A two-helix minibinder against a bacterial activator domain

A tryptophan stood at one end of the site, which ran along helices lined with leucines, alanines and charged side chains. The target was a bacterial transcriptional activator domain-containing protein from Haloechinothrix salitolerans, possibly just one domain of it.

Target sequence: MEAAQALDALLRDYHAKLAPDLDEAWLEAEREHLHQQVIGAMRALMSCHDEYEERKLATLDAIRALDPTNEALYREIIRTQARLGRHDAIDDTLDLLKRELDKLDERPSSEILQLARSLRSQQYER

Starting binder, 63 residues: MTPAQREVAALRKEANRLQRRADRLAEMEQTDEVKEEIFDLLDQIIPLLQRRKEIIDEVAAAL

Nothing was measured in a lab: structures and outcomes alike were computed. Each trial edited the best design so far, called the reference. Throughout, edited residues belong to the binder, and the residues they touched belong to the target.

The first trial, Arg52→Lys, replaced a second-helix residue that hydrogen-bonded to the target's Gln37. It was predicted to be helpful and became the reference. Lysine kept that bond and added a salt bridge to Glu30, perhaps because its smaller tip fitted better between the two.

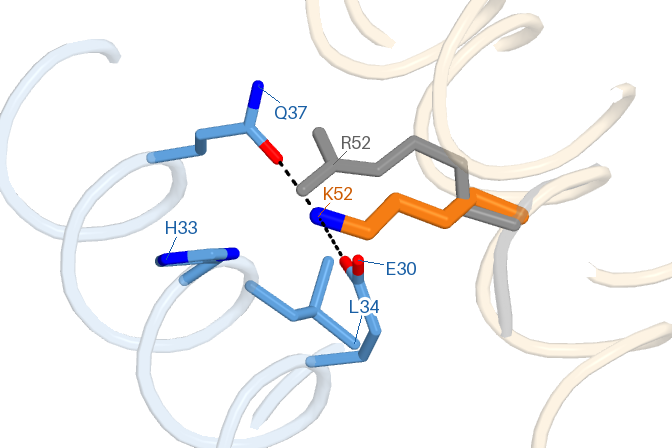
Arg52→Lys near Glu30 and Gln37, with the old side chain gray, the new one orange and target residues blue. Throughout, dashed lines are the polar contacts of just the one model drawn; the description keeps to bonds found in a majority of the models.

Phe39→Leu changed a second-helix ring that lay against Leu45, Cys48, Tyr52, Arg55 and Lys56. The edit was predicted to be harmful. Leucine reached only Cys48 and His49, suggesting that this patch needed the broad face of the ring.

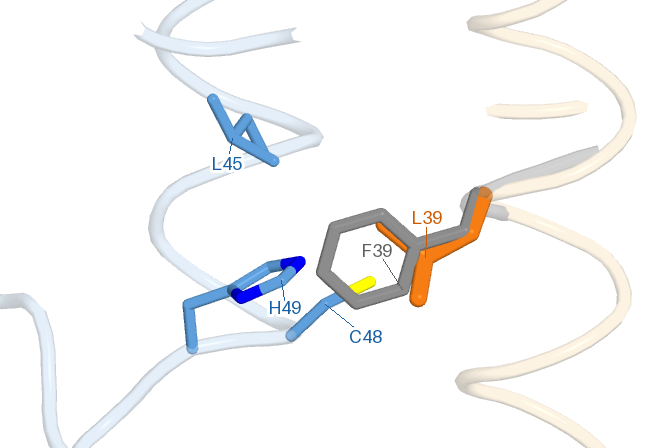
Phe39→Leu near Leu45, Cys48 and His49, with the old binder laid onto the new pose.

Next came Gln5→Met, Asp23→Glu and Lys53→Pro. Gln5 had rested on Trp26, Asp23 had paired with Arg43, and Lys53 had touched Leu34 and Leu66. The set was predicted to be very harmful, and no reliable binding arrangement emerged. Proline, which disrupts helical hydrogen bonding, was the likeliest cause, though it was not tested alone.

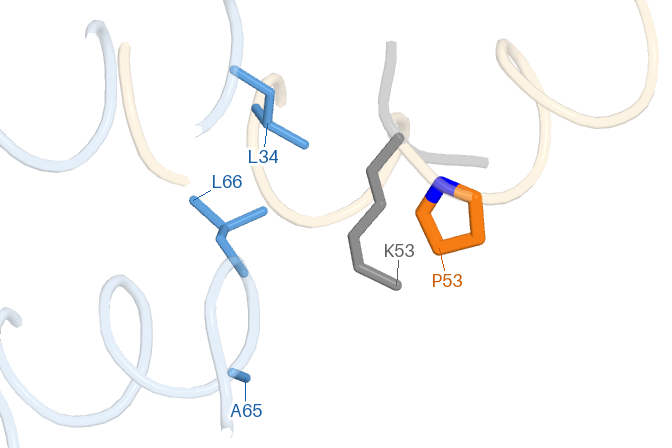
Lys53→Pro near Leu34, Ala65 and Leu66, with the variant laid onto the earlier design's pose.

Ile46→Leu altered a second-helix contact with Ala62 and Ile63. This was predicted to be harmless but no gain, so the reference stayed. Leucine touched only Ile63, yet a greasy side chain of equal size apparently sufficed.

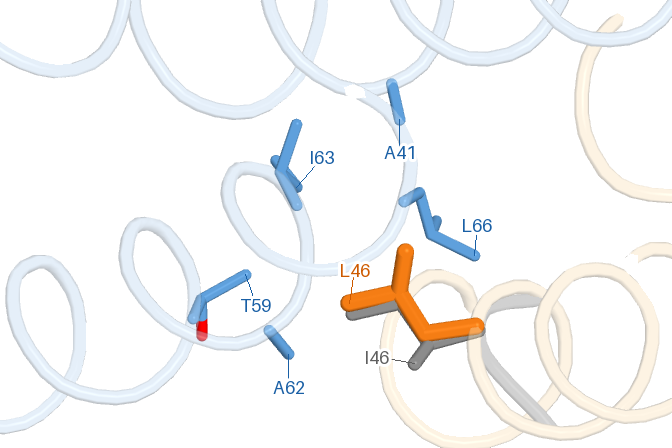
Ile46→Leu near Ala62 and Ile63.

Ile38→Thr, Phe39→Gly and Asp43→Glu removed an isoleucine lying on Ala44 and Cys48, the ring beside Tyr52, and a salt-bridge partner of Arg55. Together they were predicted to be harmful. Threonine kept its neighbors, but neither glycine nor glutamate held a lasting contact. Losing the ring and the charge pair could both have contributed.

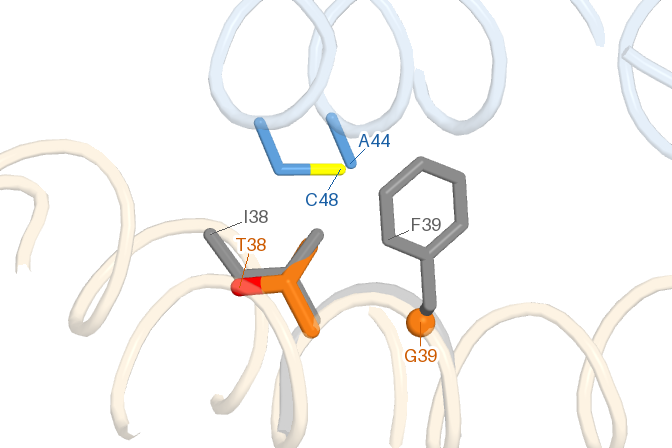
Phe39→Gly and Ile38→Thr near Ala44 and Cys48, with the old binder laid onto the new pose.

Another trial combined Asp23→Phe, Leu49→Trp and Val59→Ile. Asp23 had paired with Arg43, Leu49 had nestled among Leu34, Gln37 and Leu66, and Val59 had covered Trp26 and Leu27. The result was predicted to be severely harmful. Tryptophan reached Val38 and Ala41 as well, but the Arg43 bridge vanished, as did the bond from the binder's Lys52 to Gln37. The bulky ring may have displaced useful polar contacts.

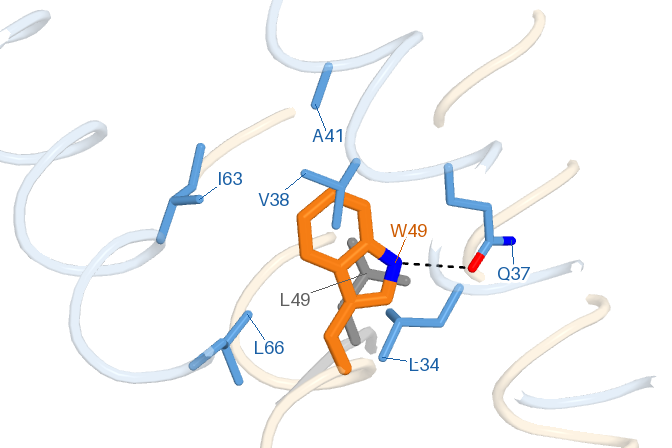
Leu49→Trp among Leu34, Gln37, Val38, Ala41 and Leu66.

Asp23→Glu, Lys53→Leu and Ala60→Lys changed the partners of Arg43, of Leu34 and Leu66, and of Leu27, respectively. They were predicted to be harmful. Leucine kept both neighbors, while glutamate only grazed Arg43 and lysine scarcely met Leu27. Keeping a negative charge had not preserved the bridge, which may have depended on length.

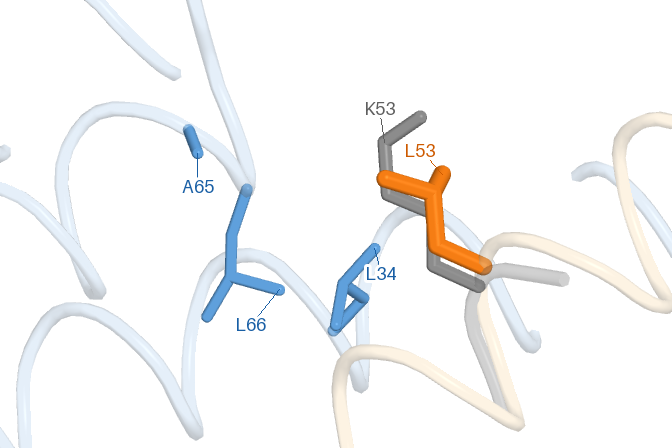
Lys53→Leu near Leu34, Ala65 and Leu66.

Val8→Ala, Gln30→Lys and Lys52→Gln came together. Val8 had touched Trp26 and Glu30, the loop residue Gln30 had brushed Ser47 and Cys48, and Lys52 had linked Glu30 and Gln37. The trio was predicted to be harmless, leaving the reference in place. Alanine still met Trp26, lysine rested on Ser47, and glutamine hydrogen-bonded to both of the old partners, so a charge at binder position 52 seemed dispensable.

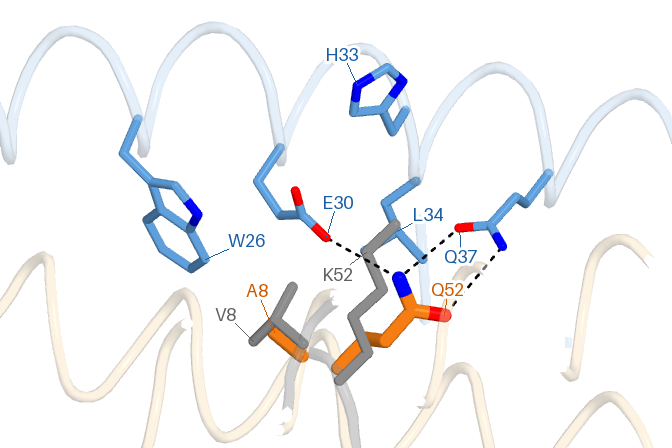
Lys52→Gln and Val8→Ala near Trp26, Glu30 and Gln37.

In Gln5→Leu, Glu36→Asp and Ala60→Val, the outgoing residues had contacted Trp26, both Tyr52 and Arg55, and Leu27, respectively. This combination was predicted to be harmful. Leucine stayed on Trp26, and aspartate kept a hydrogen bond to Tyr52 but lost the packing against it and the Arg55 bridge. Valine left Leu27, and the binder's tail shed contacts, so either region could have been responsible.

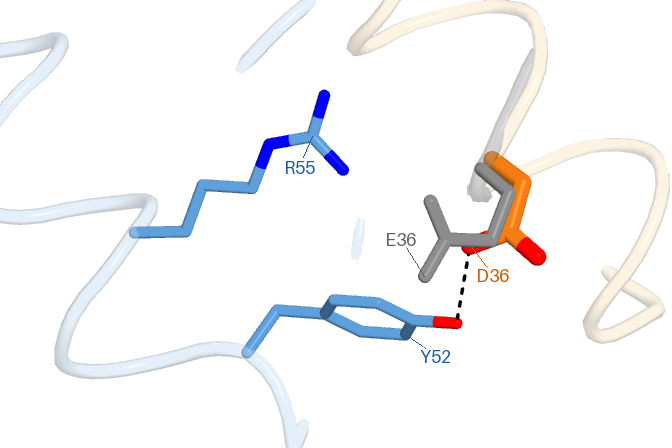
Glu36→Asp near Tyr52 and Arg55.

Phe39→Val, Leu42→Ile and Ile56→Phe replaced the ring beside Tyr52, a leucine on Ala41, Leu45 and Thr59, and an isoleucine on Glu30. The trial was predicted to be harmful. The new phenylalanine spread over Leu27, Glu30, Arg31 and Leu34, but valine hardly reached Leu45 or Cys48, and isoleucine kept only Ala41. Thinner packing around Leu45 probably outweighed any gain.

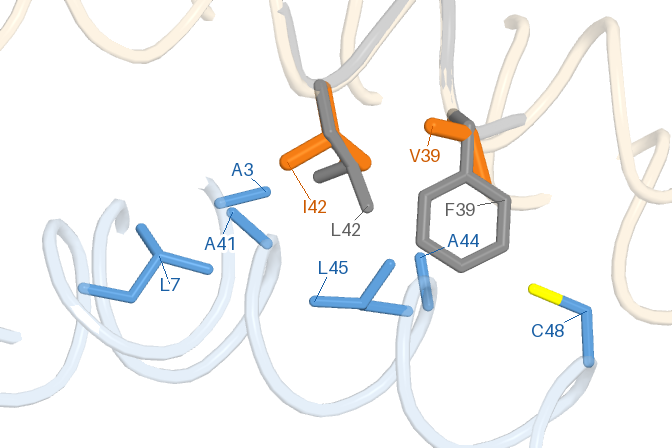
Phe39→Val and Leu42→Ile near Ala41, Leu45 and Cys48, with the old binder laid onto the new pose.

Ile46→Trp returned to the contact with Ala62 and Ile63. On its own, it was predicted to be highly harmful. Tryptophan kept both neighbors and even hydrogen-bonded to the Ala62 backbone, so the contacts did not explain the drop. Since leucine had been tolerated, excess bulk was a plausible reason.

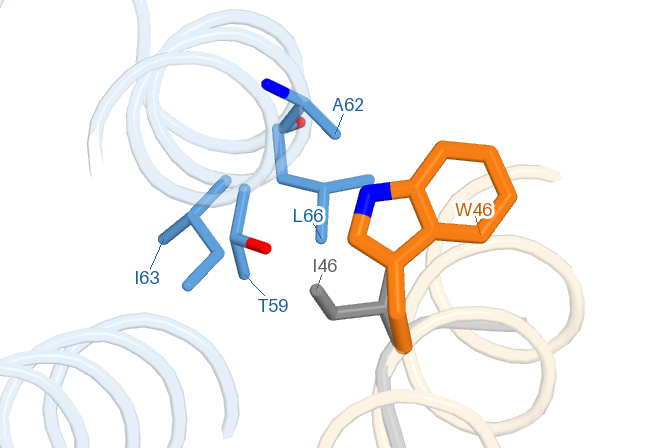
Ile46→Trp near Thr59, Ala62, Ile63 and Leu66.

Val8→Met, Glu36→Leu and Lys52→Leu followed. Valine had touched Trp26 and Glu30, glutamate had held Tyr52 and Arg55, and lysine had joined Glu30 and Gln37. These edits were predicted to be harmless, and the reference stood. Methionine kept valine's neighbors, Leu36 lay on Tyr52, and Leu52 just skimmed Gln37. Neither lost salt bridge appeared essential in this combination.

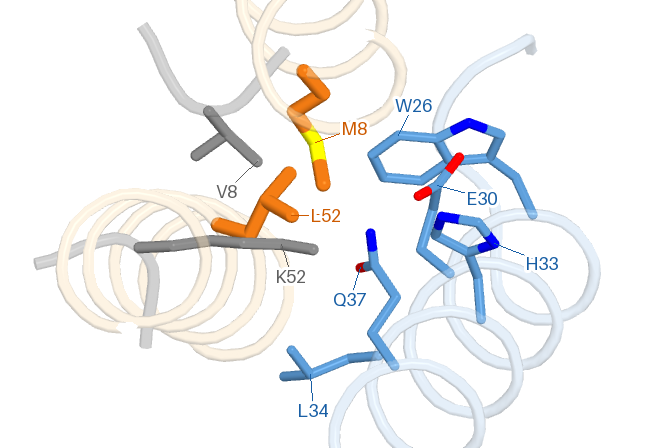
Val8→Met and Lys52→Leu near Trp26, Glu30 and Gln37.

Asn16→Gln lengthened a first-helix residue that hydrogen-bonded to Gln37. It was predicted to be harmless, though not worth keeping. Glutamine made only glancing contact, suggesting that this bond contributed little.

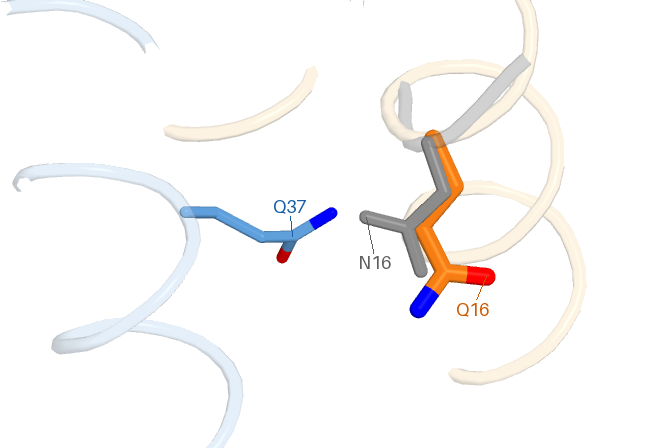
Asn16→Gln near Gln37.

Ala22→Trp, Lys52→Met and Lys53→Trp replaced an alanine that barely reached Ala44, the lysine linking Glu30 and Gln37, and the lysine on Leu34 and Leu66. The set was predicted to be very harmful. The binder's Trp22 covered Gly40, Ala41 and Ala44, its Met52 met Leu34, and its Trp53 added Arg31 and His35. However, its Arg12 and Gln19 lost hydrogen bonds to the target backbone, so the rings may have wedged the first helix out of place.

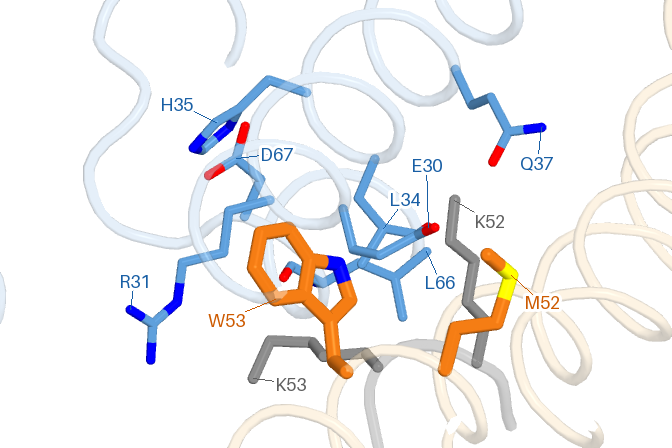
Lys53→Trp and Lys52→Met near Arg31, Leu34, His35 and Leu66.

Glu36→Asp, Ile46→Val and Lys53→Ile changed the contacts with Tyr52 and Arg55, with Ala62 and Ile63, and with Leu34 and Leu66. They were predicted to be harmful. Aspartate again kept only its bond to Tyr52, valine traded its neighbors for Leu66, and isoleucine retained lysine's partners. Shorter reach may have been the problem, but no edit was isolated.

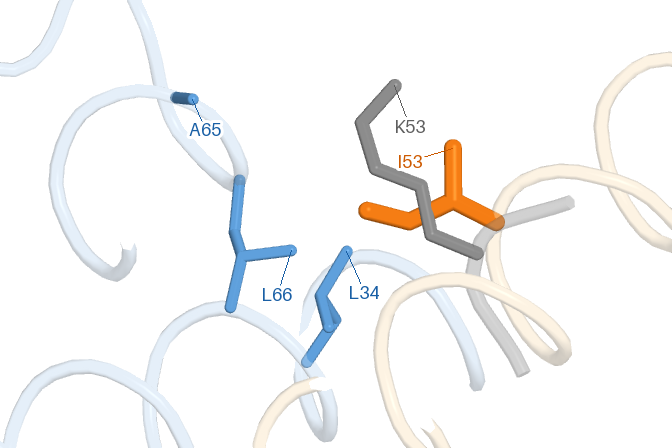
Lys53→Ile near Leu34, Ala65 and Leu66.

With Asn16→Met, Lys52→Arg and Lys53→Leu, the outgoing residues had bonded to Gln37, linked Glu30 and Gln37, and rested on Leu34 and Leu66. The trial was predicted to be harmful. Methionine scarcely touched Gln37, arginine lost the Glu30 bridge, and the binder shifted, bringing leucine against Leu10, Asp13, Tyr14 and Leu18 as well as Leu34. A greasy tip there may have encouraged a poorer placement, although the return to arginine could also have mattered.

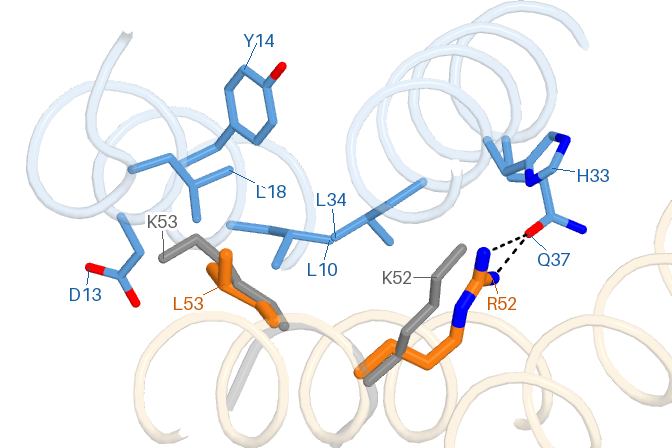
Lys53→Leu and Lys52→Arg near Leu10, Tyr14, Leu18, Leu34 and Gln37, with the old binder laid onto the new pose.

Ala26→His enlarged a residue late in the first helix that only brushed Ser47. The edit was predicted to be helpful and became the reference. Histidine settled against Ala44, and the binder's Gln30 gained a hydrogen bond to Ser47. The ring probably filled space that alanine had left empty.

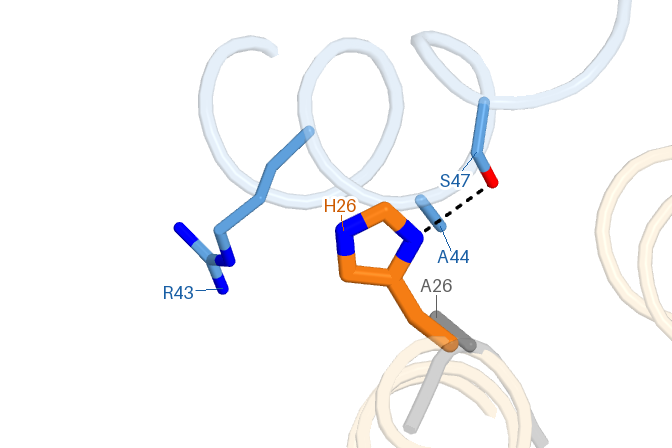
Ala26→His near Arg43, Ala44 and Ser47.

Gln30→Lys replaced the loop residue now bonded to Ser47. In this setting it was predicted to be harmful. Lysine touched Ser47 without the hydrogen bond, and the binder's His26 left Ala44. The same edit had been tolerated in an earlier combination, perhaps because those contacts had not yet formed.

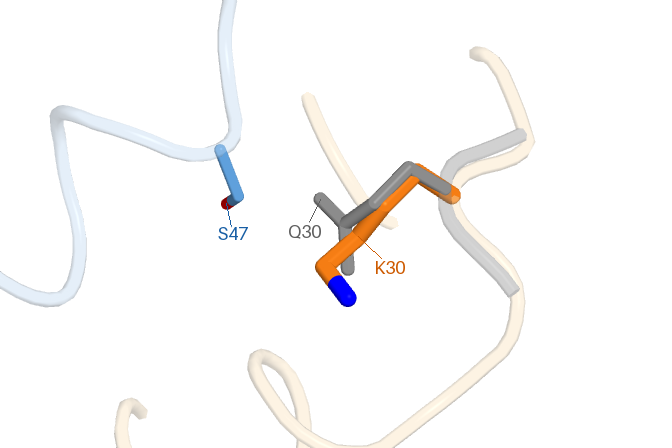
Gln30→Lys near Ser47.

Lys35→Gln, Leu49→Met and Ile56→Tyr ran along the second helix. Lysine had lain on Cys48 and Tyr52, leucine on Leu34, Gln37 and Leu66, and isoleucine on Glu30. The trio was predicted to be helpful and became the reference. Glutamine added a hydrogen bond to the His49 backbone, methionine kept leucine's neighbors, and tyrosine spanned Trp26, Leu27, Glu30, Arg31 and Leu34. The binder's Gln30 and Asp32 also bonded to His49. Both ends of the interface probably benefited, though no single edit could be credited.

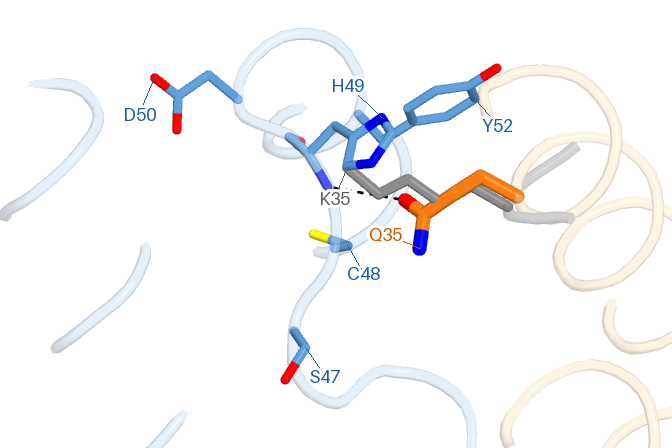
Lys35→Gln near Cys48, His49 and Tyr52.

That design was the overall best, carrying Ala26→His, Lys35→Gln, Leu49→Met, Arg52→Lys and Ile56→Tyr. It was predicted to be far better than the start, with a confidently modelled interface.

Final sequence: MTPAQREVAALRKEANRLQRRADRLHEMEQTDEVQEEIFDLLDQIIPLMQRKKEIYDEVAAAL

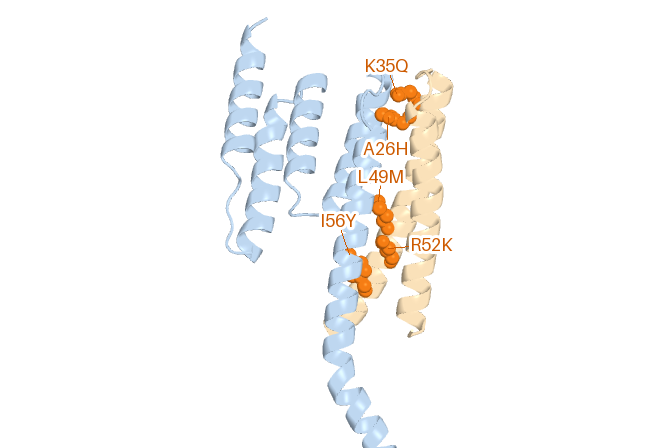
The final complex, with the target pale blue, the binder pale orange and the changed side chains as orange spheres.

The predictions favored a mostly greasy stripe along the binder's second helix. It comprised phenylalanine at 39 beside the target's Leu45 and Tyr52, leucine at 42, isoleucine or leucine at 46 against Ile63, and methionine or leucine at 49 near Leu34 and Leu66. Tyrosine at binder position 56 belonged to the best combination and covered the patch around Trp26.

Near the binder's turn, they favored histidine at 26 and glutamines at 30 and 35, facing the target from Ala44 to His49. The best design also kept binder aspartates paired with Arg43 and Arg55, and lysine at 53. Lysine beat arginine at 52, although that position, like 8 and 16, tolerated some change.

The predictions argued against shrinking the binder's Phe39 or putting tryptophan at 46. Less certainly, because other edits came along, they disfavored tryptophan at 22, 49 or 53, proline within the helix, and replacing Asp23 or Lys53. Extra contacts alone did not make a better predicted binder, and the largest rings repeatedly added them in designs that fared much worse.